Target, methylated-DNA--protein-cysteine methyltransferase: MPSLKKAACDLATVVLATPIGHVTITGCEVGVHKICLTAAKTLPQQSTKIVEVHEEPSHWSASLKECSDWLKKYFENANTIKGLPLPPLHITEFKSDSFSSQVWTKLASDVPAGQTVTYGELAAMLDNPKGARAVGGAMRNNPTPLVVPCHRVLGSGGKLGGFMSDKGIVLKEWLLKHEGASY

Starting design, a 71-residue minibinder: MRFETVEEAYAFLKREYEKEGVKAPEQYITRAAARLVRLARERPEAAEQYLEFQLHQIKRYAKEGGRLLGN

In silico complex, binder last:
């Protein structure tokens, strides 16, 4: 069978200024492809909750609007995103790895704001109780942090572990406090 | 599944919401249905991926108390 040819995604990028620094969102008409966090050097002690467009996209796709609105509500109050639709994601096309996709999907579905799990617990939730290292790999390769909430995944004994970058533990801690999580 | 009209896609999605006991604003379902039909015409595999995401999200809301809030 000849393979079907597909049109390439029409990507656009918006940069948001948020309480945690710049959040760069790249997406198409199907969903969000990537979220990149550039942490602020000083995180606010009180949540300032302001989210503003720092850099306009070449065009506003549905996914950029959906994700921007979702992030605005998230930073205003992490509990207000309960019951709201997640921004659609289009990550399988670019980083397809069936286990990693299962991890990201399960995490976004089953670990809401205010809750945490360990790497091992998440692996067990996927019926792969020995897969904690593979879960860790999926966390490091998470293309859409915040929407896929890798900051809610902890090491054994409740250790924070890493998050995104060398300075990410401070940001991870901030996000968990913003969500009201105990850890 | 292939949808040729927004009405077909809307009916399918509304049935999936009802099957899971999730209440959703009609406008949200209508917008998702329109997007699904547009994608299905232009990019069939992308339409399948979007549909899969929508079905997954419905099941997520069923776990979260069965109500999708909208403005």
């Amino acid at each position: 069978m000849p393979s079907l040819k597909k049109a390439a995604c029409d990507l656009a990028t918006v940069v948001l200024a948020t309480p945690i620094g710049h959040v760069t969102i790249t997406g198409c008409e199907v969903g969000v492809h990537k979220i990149c966090l550039t942490a602020a050097k000083t995180l606010p002690q009180q949540s300032t909750k302001i989210v503003e467009v720092h850099e306009e996209p070449s065009h506003w796709s549905a996914s950029l609007k959906e994700c921007s609105d979702w992030l605005k509500k998230y930073f205003e109050n992490a509990n207000t995103i309960k019951g709201l639709p997640l921004p659609p994601l289009h990550i399988t096309e670019f980083k397809s790895d069936s286990f990693s996709s299962q991890v990201w999907t399960k995490l976004a579905s089953d670990v809401p704001a205010g809750q945490t799990v360990t790497y091992g617990e998440l692996a067990a939730m996927l019926d792969n109780p020995k897969g904690a290292r593979a879960v860790g790999g999926a966390m490091r390769n998470n293309p859409t942090p915040l929407v896929v909430p890798c900051h809610r995944v902890l090491g054994s004994g409740g250790k924070l572990g890493g998050f995104m970058s060398d300075k990410g533990i401070v940001l991870k801690e901030w996000l968990l406090k913003h969500e009201g999580a105990s850890y | 599944m292939r949808f040729e009209t927004v009405e077909e896609a809307y009916a399918f999605l509304k049935r999936e919401y009802e099957k899971e006991g999730v209440k959703a604003p009609e406008q949200y379902i209508t917008r998702a249905a329109a997007r699904l039909v547009r994608l299905a015409r232009e990019r069939p595999e992308a339409a399948e991926q979007y549909l899969e995401f929508q079905l997954h999200q419905i099941k997520r809301y069923a776990k979260e108390g069965g109500r999708l809030l909208g403005n």

The site centers on a proline-rich target loop, Leu84 to His90, flanked by Glu29 and Val30 and by a helix bearing Thr105, Ser109 and Asp110. The binder meets it mainly with helices 2 and 3. All structures and outcomes here come from computational prediction, not measurement. Residues belong to the binder unless marked as the target's, and the starting design is the first running best.

## Mutant 1

Problem: Phe53, in helix 3, rests on target Leu86, Pro87 and Pro88, while loop residue Leu69 grazes the site. Would the prediction make you regret ordering F53I+L69I?

Solution: Probably; predicted binding is far worse, with no reliable pose. Branched isoleucine may fit the prolines less well than a flat ring, though neither edit is tested alone.

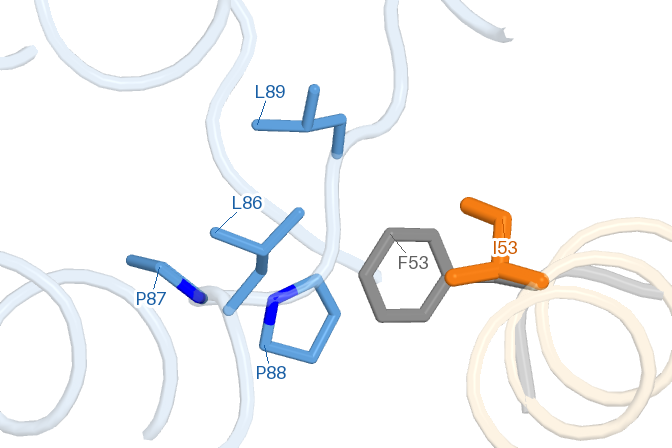
F53I overlaid on the earlier pose by target Leu86 to Leu89, with the old side chain gray, the new orange and the target blue. These views use one predicted model apiece and draw its polar contacts as dashes; only those that persist from model to model count as bonds in the text.

## Mutant 2

Problem: Arg60, in helix 3, hydrogen-bonds to the target's Leu84 backbone and touches its Leu86 and Ser109; Phe53 covers the target prolines. Is F53Y+R60Q predicted to outperform the running best?

Solution: No, it falls far short and has no dependable pose. Burying tyrosine's hydroxyl may be costly, and glutamine may not replace arginine's contacts.

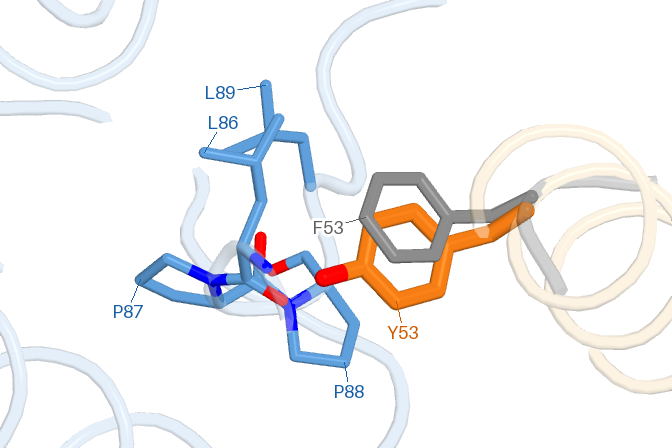
F53Y overlaid on the earlier pose, beside target Leu86 to Leu89.

## Mutant 3

Problem: Loop residue Arg43 touches target Ala7 and Cys9, hydrogen-bonding to the former's backbone. Is R43N+F53Y, which also alters the ring on the prolines, worth trying?

Solution: Probably not; binding is predicted to fall sharply, leaving the placement uncertain. Tyrosine is again a suspect, but asparagine may also be too short to reach target Ala7.

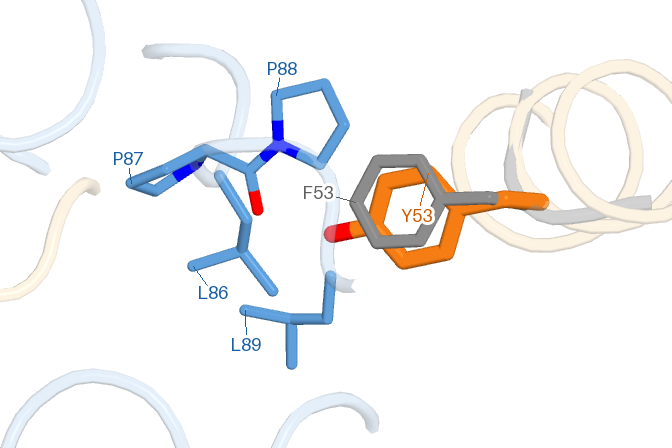
F53Y superimposed on the earlier pose, near target Pro87 and Pro88.

## Mutant 4

Problem: Glu45, in helix 3, brushes target Lys6, and Arg60 bonds to the target loop's backbone. Would you regret ordering E45D+R60L?

Solution: Probably; modelled binding is far worse, and no trustworthy pose emerges. E45D keeps its charge, so leucine's fit at position 60 seems the likelier problem.

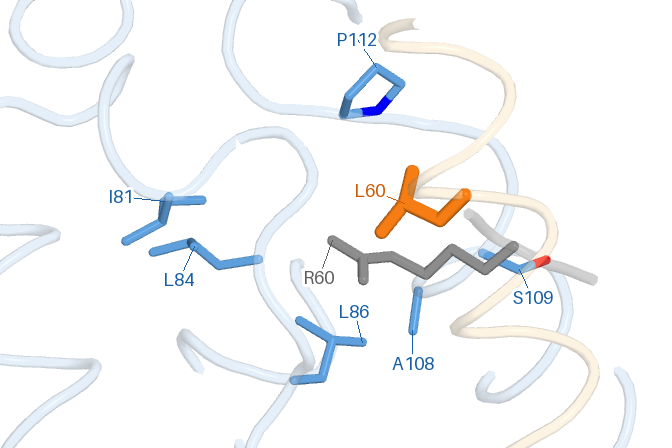
R60L among target Leu84, Leu86, Ala108 and Ser109.

## Mutant 5

Problem: Early in helix 3, Glu45 and Ala46 only skim target Lys6 and Val30, respectively. Does E45R+A46V outperform the running best?

Solution: No, it is predicted to bind far worse, with no settled pose. The faint original contacts do not explain this; repulsion from target Lys6 or crowding by valine is possible.

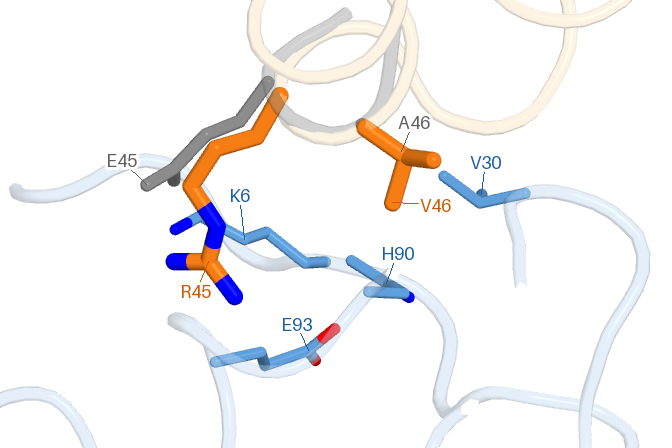
E45R+A46V overlaid on the earlier pose, with target Lys6, Val30, His90 and Glu93.

## Mutant 6

Problem: Arg43 holds the backbone of target Ala7, and Phe53 lies against the proline-rich loop. Is R43L+F53H worth making?

Solution: Probably not; weaker binding is expected, and the pose is uncertain. Leucine's side chain cannot hydrogen-bond, and histidine may be too polar for this patch.

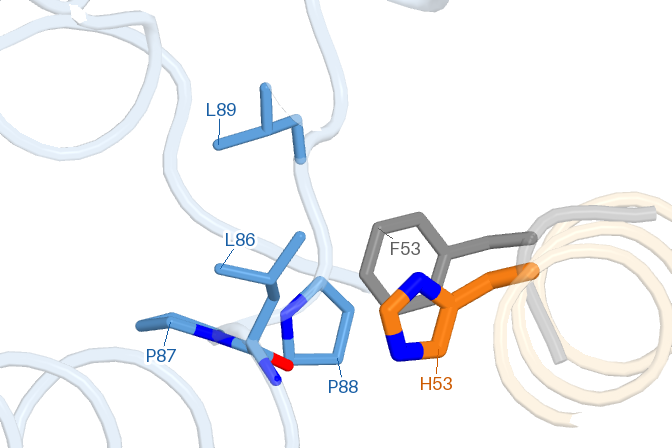
F53H beside target Leu86 to Leu89.

## Mutant 7

Problem: Arg60 lies on target Leu86 and Ser109. Glu64, late in helix 3, grazes target Lys82, Gly83, Ser109 and Pro112. Is R60M+E64P an order you would regret?

Solution: Probably; computed binding worsens, without a reliable pose. Proline may distort the helix end, which obscures methionine's own effect.

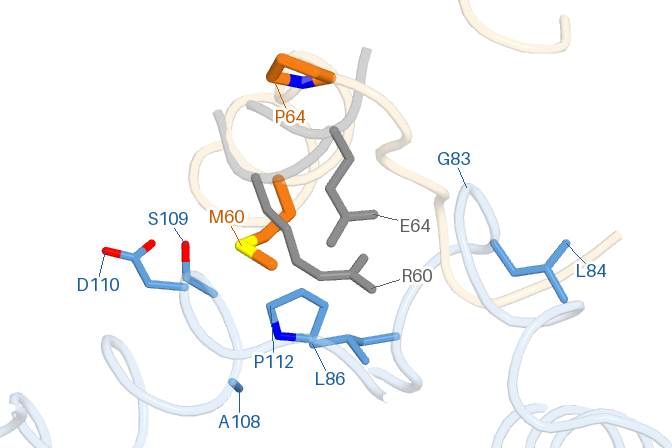
R60M+E64P overlaid on the earlier pose, near target Leu86, Ser109 and Pro112.

## Mutant 8

Problem: Gln49, in helix 3, hydrogen-bonds to target His90, while loop residue Arg67 brushes target Gly83. Is it fair to say Q49N+R67H beats the running best?

Solution: No, predicted binding is far weaker, with no clear placement. Asparagine, one carbon shorter, may miss target His90, though R67H could contribute.

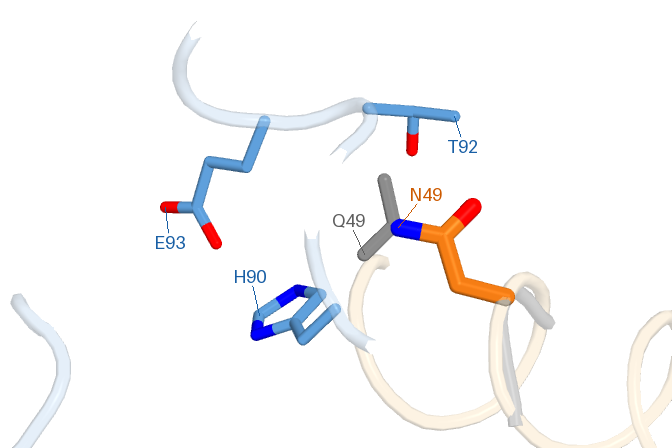
Q49N overlaid on the earlier pose, with target His90, Thr92 and Glu93.

## Mutant 9

Problem: Arg60 bonds to the backbone of target Leu84, while Glu64 makes only glancing contacts. Is R60V+E64N worth trying?

Solution: Probably, yes. A gain in binding is predicted, and this becomes the running best. Val60 nestles against target Leu86, Ala108 and Ser109, and Asn64 hydrogen-bonds to the target's Ala108 backbone. Elsewhere, Arg35, Tyr50 and Phe53 gain contacts, while Leu39 loses one. Compact valine may fit where longer side chains do not, but the credit could also be asparagine's.

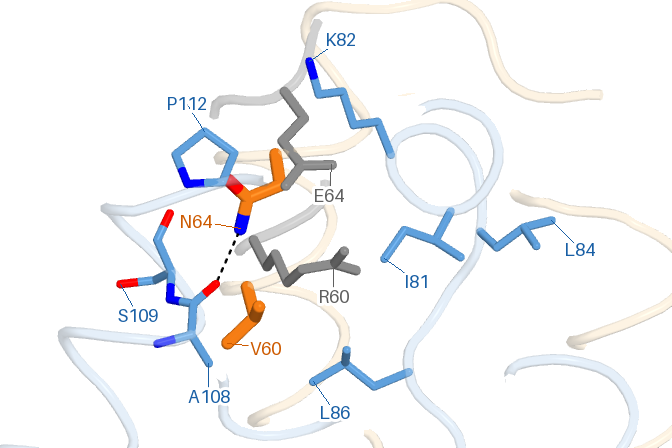
R60V+E64N against target Leu86, Ala108, Ser109 and Pro112.

## Mutant 10

Problem: Phe53 now sits on target Pro87, Pro88 and Leu89, and loop residue Leu68 has no lasting target contact. Would you regret ordering F53Y+L68S?

Solution: Probably; predicted binding drops steeply, and the pose becomes unreliable. Tyrosine has now fared poorly with three different partners, suggesting that its hydroxyl is unwelcome.

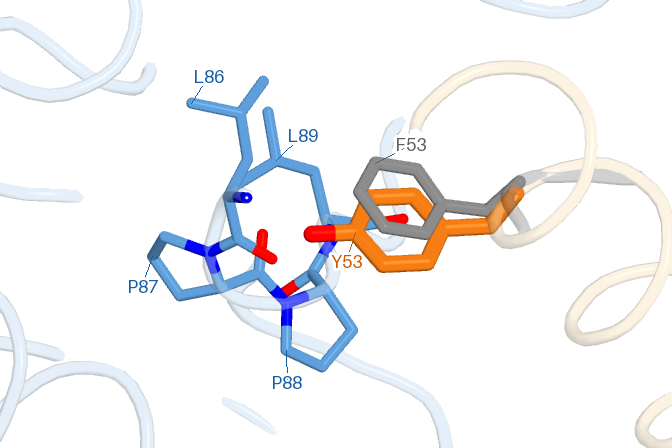
F53Y laid over the earlier pose, facing target Leu86 to Leu89.

## Mutant 11

Problem: His56, in helix 3, leans on target Thr105, while Leu68 makes no persistent contact. Does H56F+L68H outperform the running best?

Solution: Yes, predicted binding is far better, and both edits carry forward. Phe56 still meets target Thr105, His68 has no steady partner, and Asn64 loses its bond to target Ala108. A nonpolar ring may cover threonine's methyl group better, although the contacts alone do not explain so large a gain or separate the edits.

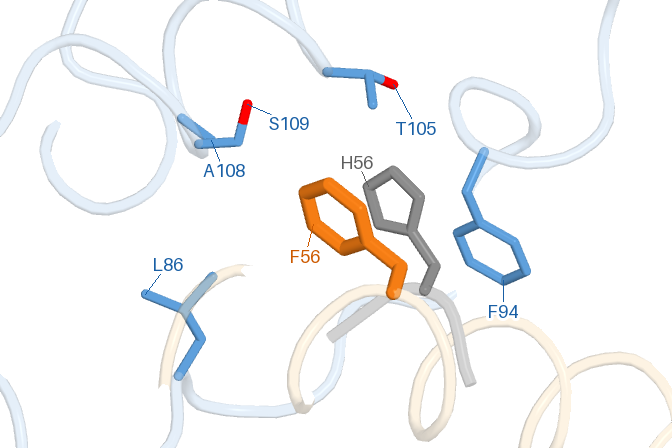
H56F near target Leu86, Phe94 and Thr105.

## Mutant 12

Problem: Tyr28, in helix 2, rests on target Pro85, and Glu52, in helix 3, has no regular target contact. Is Y28R+E52R worth making?

Solution: Probably not; binding is predicted to fall. Arg28 still touches target Pro85 and Arg52 grazes target Ser96, but Tyr61 loses its packing against target Leu84. A ring may support this edge of the loop better than flexible arginine.

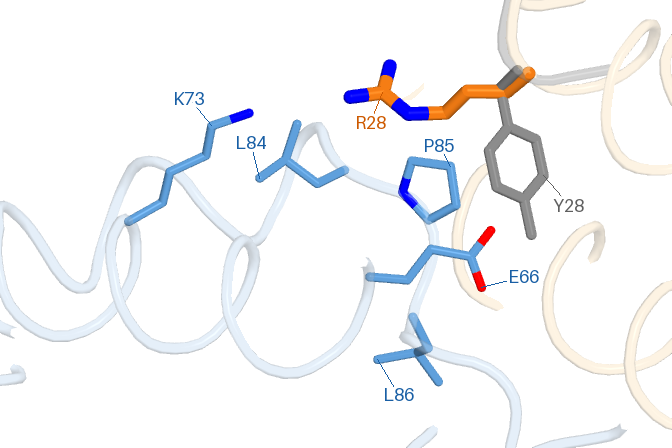
Y28R with target Glu66, Leu84 and Pro85.

## Mutant 13

Problem: Phe53 covers target Pro87 to Leu89, and loop residue Gly65 skims target Lys82 and Gly83. Would ordering F53L+G65W be cause for regret?

Solution: Probably; modelled binding is far worse, with no dependable pose. Hydrophobicity alone may not suffice at position 53, or tryptophan may disrupt a turn that needs glycine.

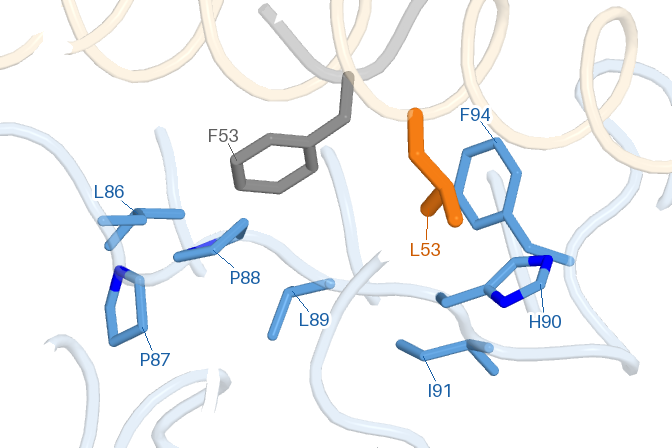
F53L beside target Leu86 to Ile91 and Phe94.

## Mutant 14

Problem: Arg35, in helix 2, hydrogen-bonds to the target's Glu29 backbone and Ser63 and forms a salt bridge with its Glu66. Gln49 bonds to target His90. Does R35K+Q49E beat the running best?

Solution: No, predicted binding is on par, so the running best stays. Lys35 bonds to target Ser63 and the backbone of target Glu29 and Val30, without the salt bridge, and Glu49 still bonds to target His90. Similar reach probably preserves both roles.

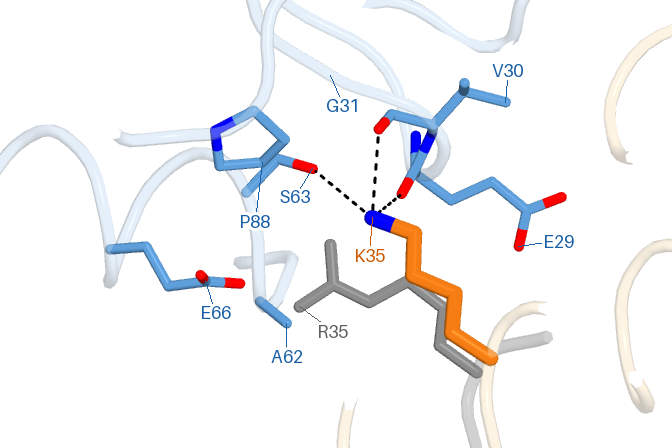
R35K among target Glu29, Val30, Ser63 and Glu66.

## Mutant 15

Problem: Leu39, in helix 2, touches target Glu29 and Val30. Asn64 now bonds to the target's Ser109 backbone and meets its Pro112. Is L39W+N64E worth trying?

Solution: Probably not; a large loss of binding is predicted. Both new residues keep the packing partners, but Glu64 lacks the backbone bond, and Arg35 loses its bonds to target Glu29 and Ser63. Bulky tryptophan may displace Arg35, and glutamate cannot donate a hydrogen bond as asparagine does.

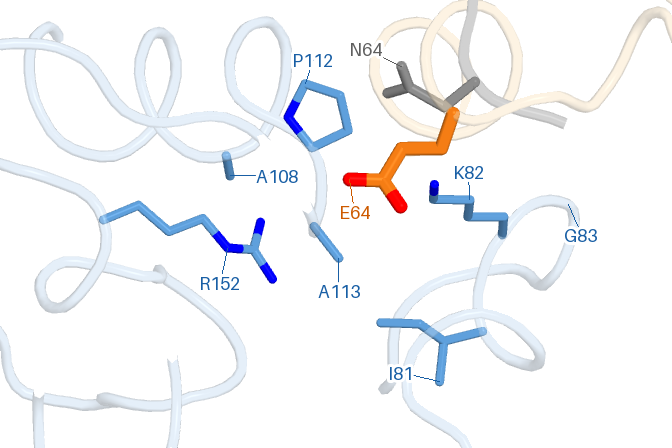
N64E near target Lys82, Ala108 and Pro112.

## Mutant 16

Problem: Tyr28 lies on target Pro85, and Lys63, in helix 3, forms a salt bridge with target Asp110. Would you regret ordering Y28F+K63D?

Solution: Probably; computed binding is far worse. Phe28 keeps the proline contact, whereas Asp63 sets a negative charge beside target Asp110. That repulsion is the likelier cause, though it is not isolated.

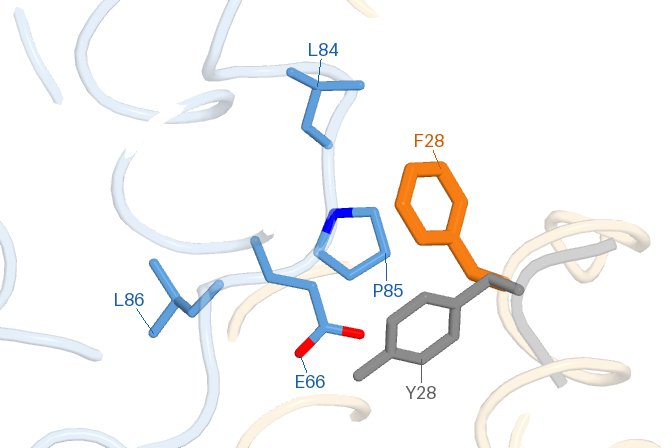
Y28F beside target Glu66 and Leu84 to Leu86.

## What the predictions favor

The overall best is mutant 11, which carries H56F+R60V+E64N+L68H and is predicted to bind far better than the start.

Final sequence: MRFETVEEAYAFLKREYEKEGVKAPEQYITRAAARLVRLARERPEAAEQYLEFQLFQIKVYAKNGGRHLGN

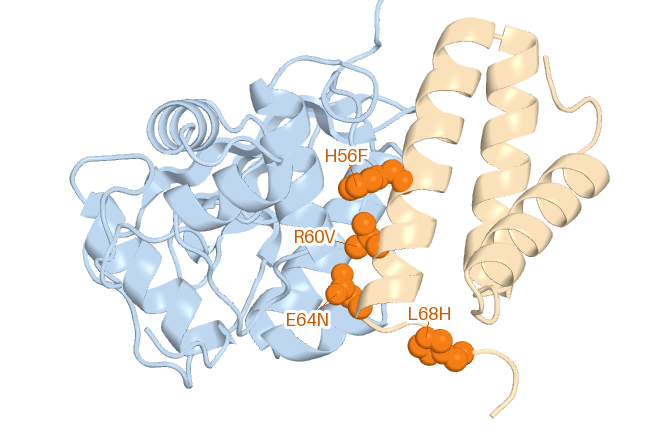
The final complex, with the target pale blue, the binder pale orange and the side chains changed from the start as orange spheres.

The predictions favor an aromatic face over the target's proline-rich loop: Phe53 at the center, with Tyr28, Tyr50 and Tyr61 around it. Toward the neighboring target helix, they favor nonpolar Phe56, compact Val60 and a neutral hydrogen-bonding side chain such as Asn64. Since edits come in pairs, each preference is an inference.

At the polar rim, the modelled interface uses a positive residue at 63 for target Asp110, arginine or lysine at 35, Arg43 for target Ala7 and Glu29, and glutamine or glutamate at 49 for target His90. The predictions argue against replacing Phe53, even with tyrosine, shortening residue 43 or 49, adding bulk at 39, placing proline at 64, or putting a negative charge at 63 or 64.